Substitutions in a nanobody designed against a Sporocytophaga rhodanese-like protein

The starting design is a 120-residue nanobody that sits on a mostly helical face of a rhodanese-like domain-containing protein from Sporocytophaga, chiefly through CDR2 and CDR3. All structures and effects on binding described here are computed, not measured.

Target sequence: MKLYLLFAFCLLTTTLFAQQPSPSGNANQDYKKLVQQLKKGEVYLIDVRTPEEYNEGNLEYSQNIDYKGGNFNDNLNKLDKKKPVYVYCRSGNRSGKSLDSLKALGFSKYYNIGGFENLKAEGMPVKKQ

Starting binder sequence: QVKLQQSGGGLVQPGGSLRLSCAASESISKPVAPGWYRQAPGNQRELVATIFSDGYPVYADSVKGRFTISRDNAKNTVYLQMNNLEPGDTAVYYCNLLLKLGEGRYTDYWGQGTQVTVSS

Numbering runs sequentially along each chain, without an antibody scheme. The binder's Phe52, Val58, Leu98 and framework Leu47 together cover a patch around target Ala104 and Leu105, while its Tyr56 meets target Asp74. In CDR3, Lys100 and Asp108 form salt bridges with target Asp100 and Lys103, respectively, and Tyr106 lies against both of those target residues. Binder Glu103 reaches target Asn112 on a neighboring strand, and CDR1 contributes Val32 against target Asp100.

Each candidate carries substitutions in the binder and is compared with the template, the best design up to that point.

Introducing Tyr56→Asp into CDR2 decreases the predicted affinity. The tyrosine packs against and hydrogen-bonds to target Asp74, whereas the shorter aspartate bonds to target Asn73 instead. Binder Glu103 also loses its packing on target Gly96. The lost packing, or a negative charge near Asp74, may explain the decline in this template.

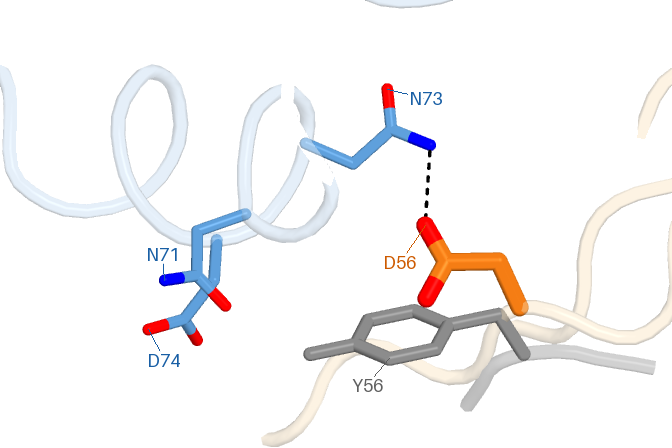
Tyr56→Asp near target Asn71, Asn73 and Asp74, with the old side chain gray, the new one orange and target residues blue. The close-ups each come from a single predicted structure, whose polar contacts are dashed; the text follows the consensus of the predictions, so the two can differ.

Swapping in Tyr59→Ser is expected to leave binding about as strong. This CDR2 tyrosine only grazes target Asn77, and the serine hydrogen-bonds to it through the backbone, suggesting that the ring contributes little. The template is kept.

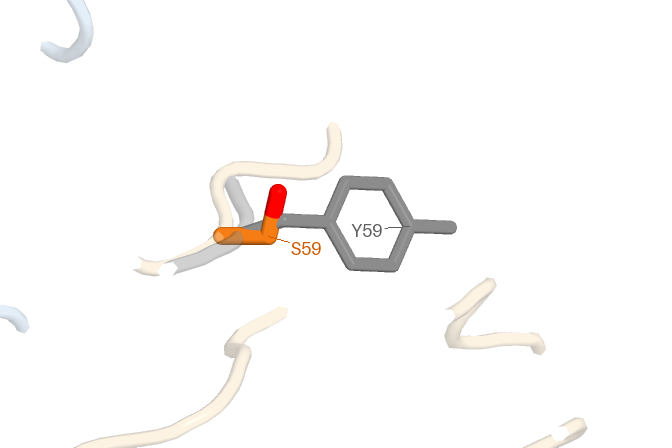
Tyr59→Ser, with no target residue close enough to draw.

With Thr50→Pro, Leu98→Val, Glu103→Phe and Tyr106→Trp, the modelled interface is worse than the template's. Position 50 stays marginal, and the shorter Val98 keeps target Lys103 but no longer packs on Ala104. Phe103 gives up the glutamate's contacts with target Gly96 and Asn112. Trp106 packs more broadly, reaching target Tyr110, but lacks the tyrosine's hydrogen bonds to the target backbone. No single loss can be assigned the blame.

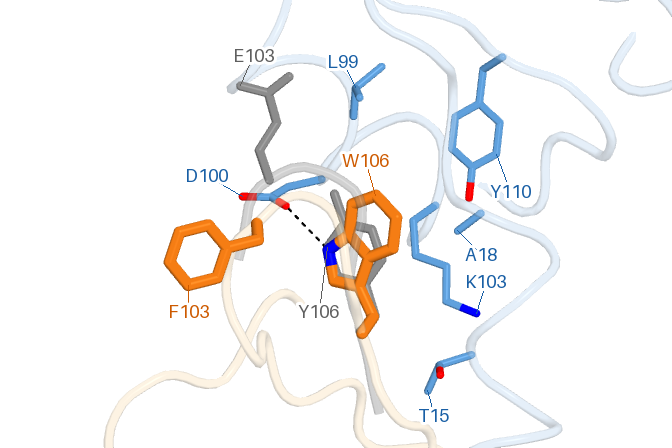
Tyr106→Trp and Glu103→Phe near target Leu99, Asp100, Lys103 and Tyr110, with the old binder laid onto the new pose.

The combination of Ala33→Thr, Phe52→Ser, Tyr56→Leu and Leu98→Arg is predicted to weaken binding greatly. No reliable pose emerges, so only the old contacts can be read. Serine cannot match the reach of Phe52 across target Asn73, Ser101, Ala104 and Leu105, and Leu56 has no hydroxyl for target Asp74. Arg98 would put a positive charge beside target Lys103.

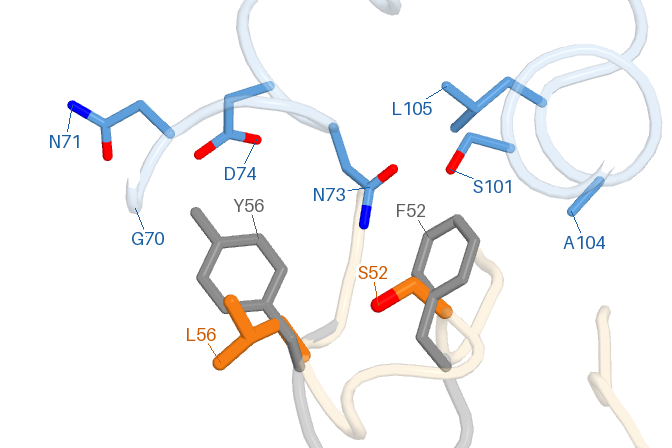
Phe52→Ser and Tyr56→Leu laid onto the earlier pose, near target Asn73, Asp74, Ser101, Ala104 and Leu105.

Introducing Phe52→Ser with Asp108→Leu sharply lowers the predicted affinity, and the binder cannot be placed with confidence. The pair removes both the ring on the Ala104–Leu105 patch and the charge that pairs with target Lys103. Either loss could be responsible.

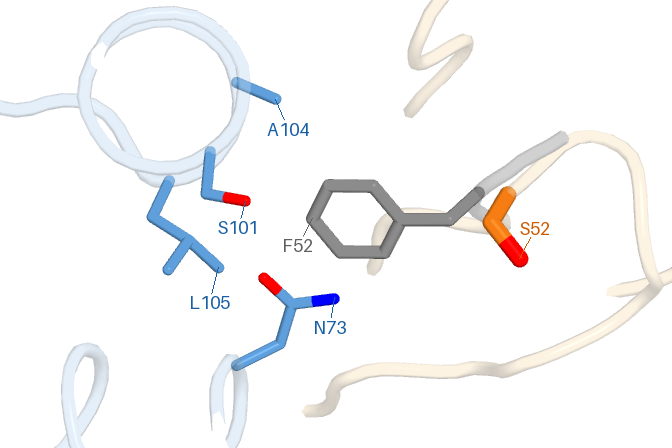
Phe52→Ser laid onto the earlier pose, near target Asn73, Ser101, Ala104 and Leu105.

Swapping in Tyr106→Ser is expected to give a far weaker binder, with no dependable pose. The tyrosine packs on target Asp100 and Lys103 and hydrogen-bonds to Asp100 and to the backbone at Leu99 and Asp100. Serine keeps a hydroxyl but is probably too short to deliver it there, and has no ring to lay against the helix.

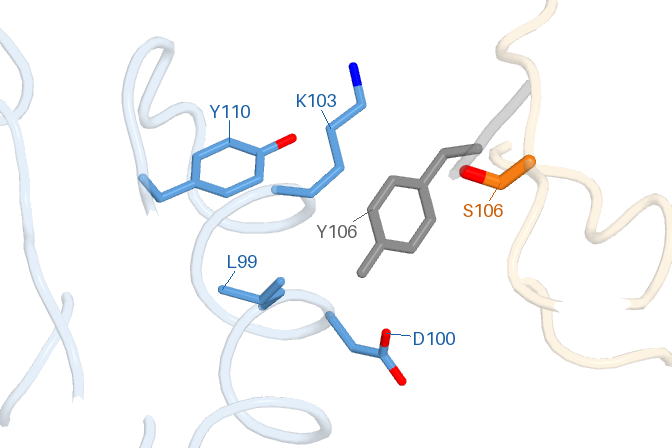
Tyr106→Ser laid onto the earlier pose, near target Leu99, Asp100, Lys103 and Tyr110.

For Glu103→Val with Tyr106→Trp, the computed interface is much poorer than the template's. The pose shifts, and valine makes no lasting contact where glutamate reached target Gly96 and Asn112. Tryptophan again packs broadly and bonds to target Asp100 without the backbone hydrogen bonds, so its extra surface apparently does not make up for the combined polar losses.

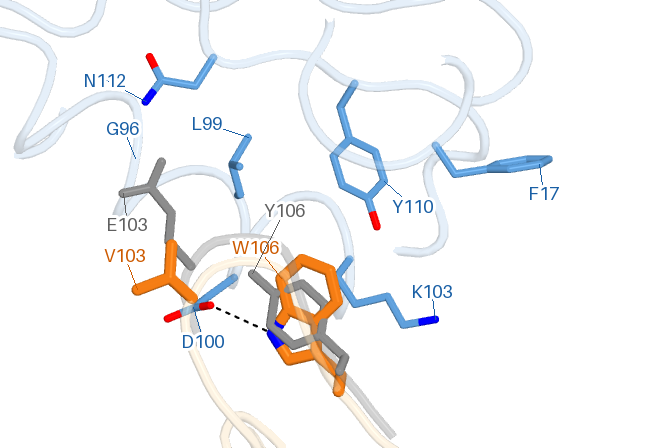
Tyr106→Trp and Glu103→Val near target Gly96, Leu99, Asp100, Lys103, Tyr110 and Asn112.

In the computed comparison, Pro31→Tyr strengthens binding. Neither residue at this CDR1 position touches the target consistently, so contacts do not explain the gain, although replacing a rigid proline may let the loop settle differently. Tyr31 joins the template.

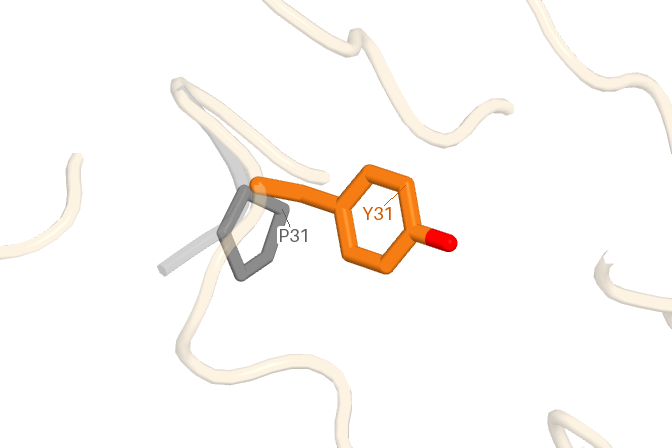
Pro31→Tyr, with no target residue within drawing range.

Introducing Phe52→Arg, Pro57→Met, Gly104→Ala and Asp108→Arg greatly reduces the predicted affinity, leaving no credible pose. Pro57 and Gly104 have little or no contact to lose. Arg52, however, would bring charge to a largely nonpolar patch, and Arg108 would turn a salt bridge with target Lys103 into a meeting of like charges.

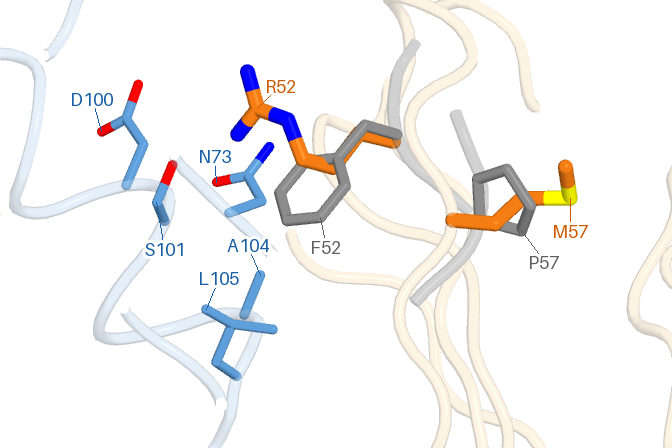
Phe52→Arg and Pro57→Met laid onto the earlier pose, near target Asn73, Asp100, Ser101, Ala104 and Leu105.

Swapping in Glu103→Asn is predicted to leave a much weaker binder. The packing on target Gly96 and the hydrogen bond to target Asn112 both disappear. Asparagine is polar but shorter and neutral, and it finds no stable contact, just as phenylalanine and valine found none. The position seems to need glutamate's reach, its charge, or both.

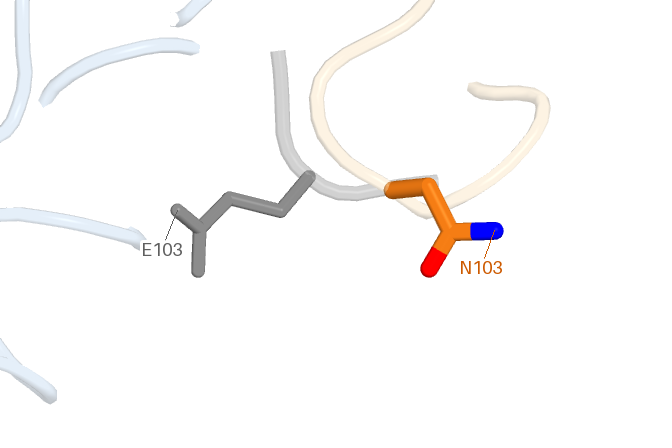
Glu103→Asn, with the old binder laid onto the new pose and no target residue near enough to show.

With Thr50→Trp, Phe52→Gln, Glu103→Ser and Gly104→Lys, the modelled interface is far worse, and the binder's placement is uncertain. The candidate removes the Phe52 ring and the Glu103 carboxylate together. It also adds bulk where Thr50 skims target Ala104 and Leu105 and where Gly104 skims target Leu99, which may crowd the interface.

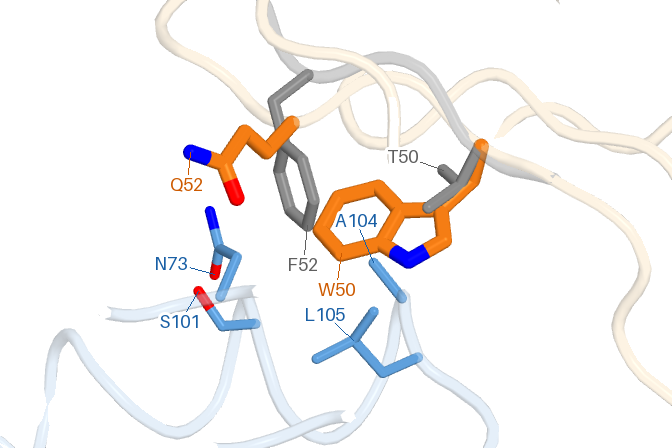
Phe52→Gln and Thr50→Trp laid onto the earlier pose, near target Asn73, Ser101, Ala104 and Leu105.

Pairing Tyr56→Asp with Gly102→Ala is predicted to leave binding about unchanged. Asp56 gives up the tyrosine's hold on target Asp74 and only brushes Gly70, while CDR3 position 102 stays out of steady contact. Binder Lys64 gains a salt bridge with Asp74, which may offset the loss. The template remains as it is.

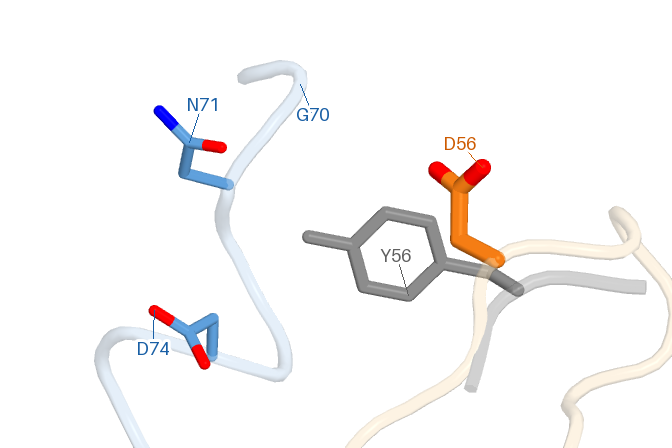
Tyr56→Asp near target Gly70, Asn71 and Asp74.

Introducing Ala33→Thr, Tyr56→Asn, Tyr59→Trp and Leu98→Asp causes a large drop in predicted affinity, with no convincing pose. Asp98 might seem a partner for target Lys103, but it replaces a leucine that packs on that lysine and on Ala104. Burying a charge there could be costly, though the other substitutions, including the loss of Tyr56 from target Asp74, may contribute.

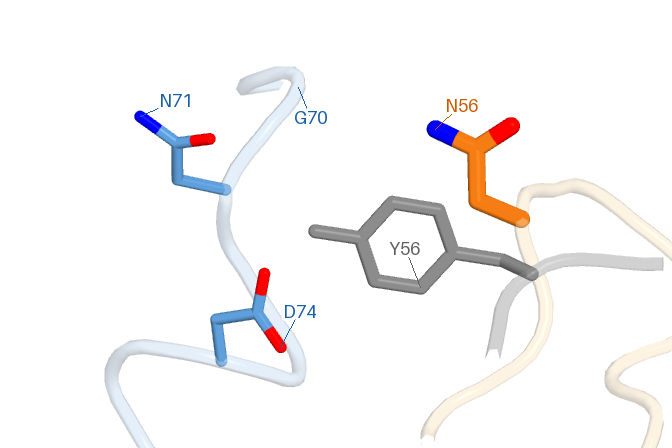
Tyr56→Asn near target Gly70, Asn71 and Asp74.

Swapping in Pro34→Met with Tyr56→Asp is expected to give a stronger binder. Asp56 trades the contacts with target Asp74 for a hydrogen bond to Asn73, as it did when it fared worse alone in the starting design. Position 34 in CDR1 has no persistent contact before or after. The contacts therefore leave the gain unexplained, and it may depend on the altered CDR1. Both substitutions enter the template.

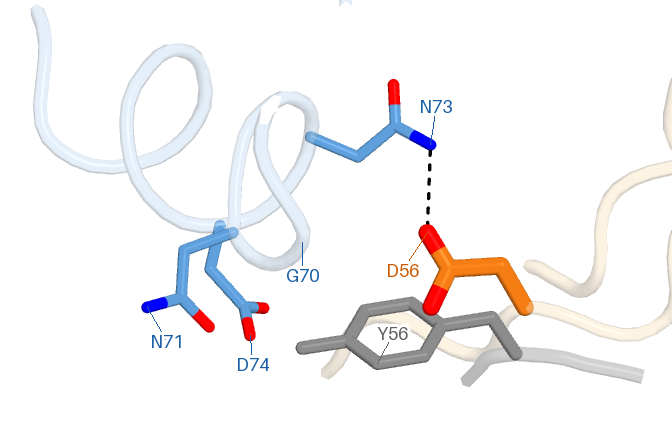
Tyr56→Asp near target Gly70, Asn71, Asn73 and Asp74.

For Phe52→Arg with Tyr59→Trp, the predicted interface is worse than the template's. Arg52 packs on and hydrogen-bonds to target Ser101 but abandons Asn73, Ala104 and Leu105, and binder Asp56 loses its bond to Asn73. Trp59 keeps the backbone hydrogen bond that Tyr59 now makes with target Asn77. Binder Lys64 gains a salt bridge with target Asp74, and Tyr106 packs on target Tyr110, but these apparently cannot replace the ring's coverage.

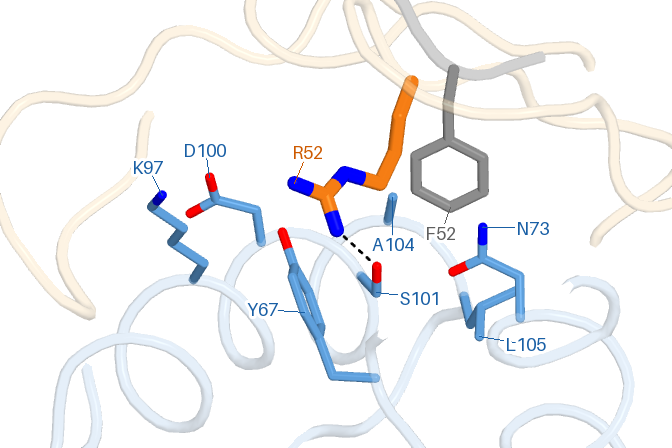
Phe52→Arg near target Tyr67, Asn73, Ser101, Ala104 and Leu105.

The CDR3 substitution Leu99→Phe is predicted to leave binding essentially the same. Neither side chain engages the target steadily. Binder Val32 regains its packing on target Asp100 without a clear benefit, and the template is retained.

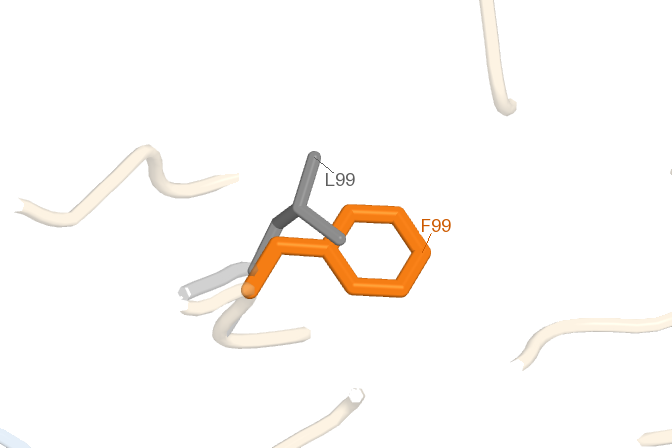
Leu99→Phe in the binder, with no target residue close enough to appear.

Introducing Thr50→Pro, Asp54→Asn, Pro57→Thr and Thr107→Leu increases the predicted affinity. Position 50 still only grazes target Ala104 and Leu105, position 57 grazes Asp74, and positions 54 and 107 make no regular contact. Two hydrogen bonds are lost, from binder Tyr37 to the target Ala104 backbone and from the Tyr59 backbone to target Asn77. The contacts do not account for the gain, which may reflect loop shape or the removal of a negative charge. All four substitutions are carried forward.

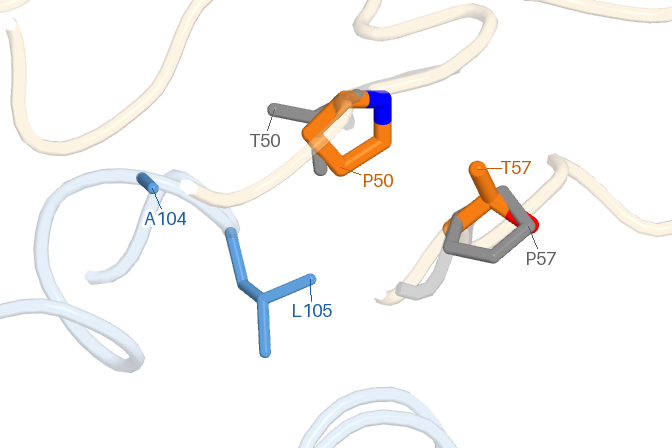
Thr50→Pro and Pro57→Thr, with target Ala104 and Leu105.

Swapping in Leu98→Arg with Tyr106→Leu is expected to leave a far weaker binder, and no trustworthy pose is found. Leu106 can make none of the tyrosine's side-chain hydrogen bonds to the target helix, and Arg98 would replace nonpolar packing with a like charge beside target Lys103. Their separate effects are unresolved.

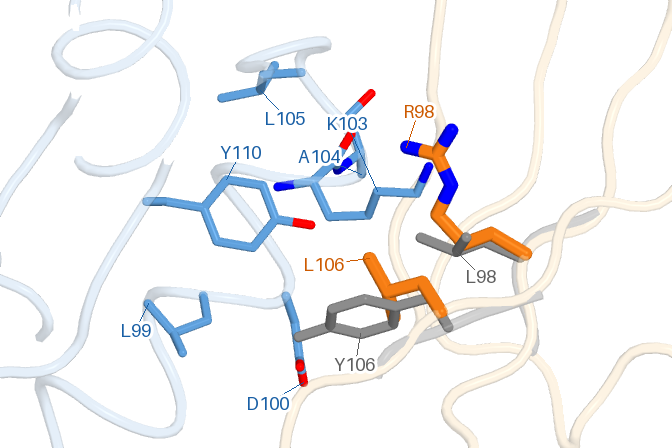
Tyr106→Leu and Leu98→Arg laid onto the earlier pose, near target Leu99, Asp100, Lys103, Ala104, Leu105 and Tyr110.

The best design overall carries Pro31→Tyr, Pro34→Met, Thr50→Pro, Asp54→Asn, Tyr56→Asp, Pro57→Thr and Thr107→Leu. It is predicted to bind far better than the starting design, with a confidently modelled interface.

Final binder sequence: QVKLQQSGGGLVQPGGSLRLSCAASESISKYVAMGWYRQAPGNQRELVAPIFSNGDTVYADSVKGRFTISRDNAKNTVYLQMNNLEPGDTAVYYCNLLLKLGEGRYLDYWGQGTQVTVSS

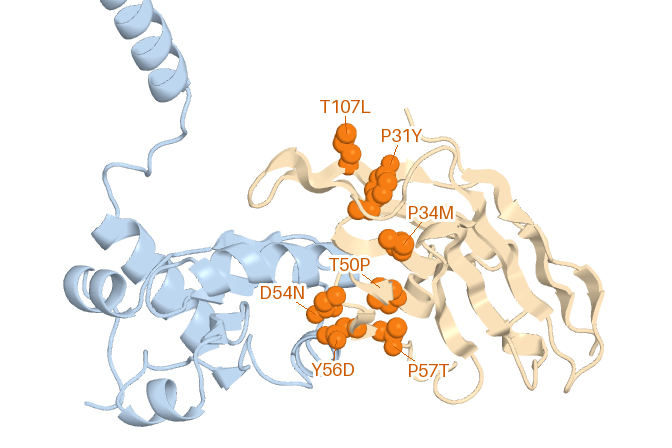
The final complex, with the target pale blue, the binder pale orange and side chains that differ from the start as orange spheres.

Against this target, the predictions favor tyrosine at binder position 106, for its packing and hydrogen bonds on the helix at target Leu99 and Asp100, and glutamate at 103, for its reach to target Gly96 and Asn112. Substituting either alone causes a large predicted loss. They also favor nonpolar cover over target Ala104 and Leu105, supplied by Phe52 and Leu98, and complementary charges, with binder Lys100 on target Asp100 and binder Asp108 on target Lys103. The evidence for positions 52, 98 and 108 comes only from combined substitutions, while Leu47, Val58 and Lys100 persist at the interface untested.

The predictions argue against small or polar residues at 52, charge at 98, loss of the acid at 108, and replacing Tyr106 or Glu103. Position 56 accepts aspartate in some backgrounds. The modelled gains come mostly with substitutions outside the main contacts, including the replacement of CDR1 prolines, so the favored course is to preserve the contacting core and vary the loop residues around it.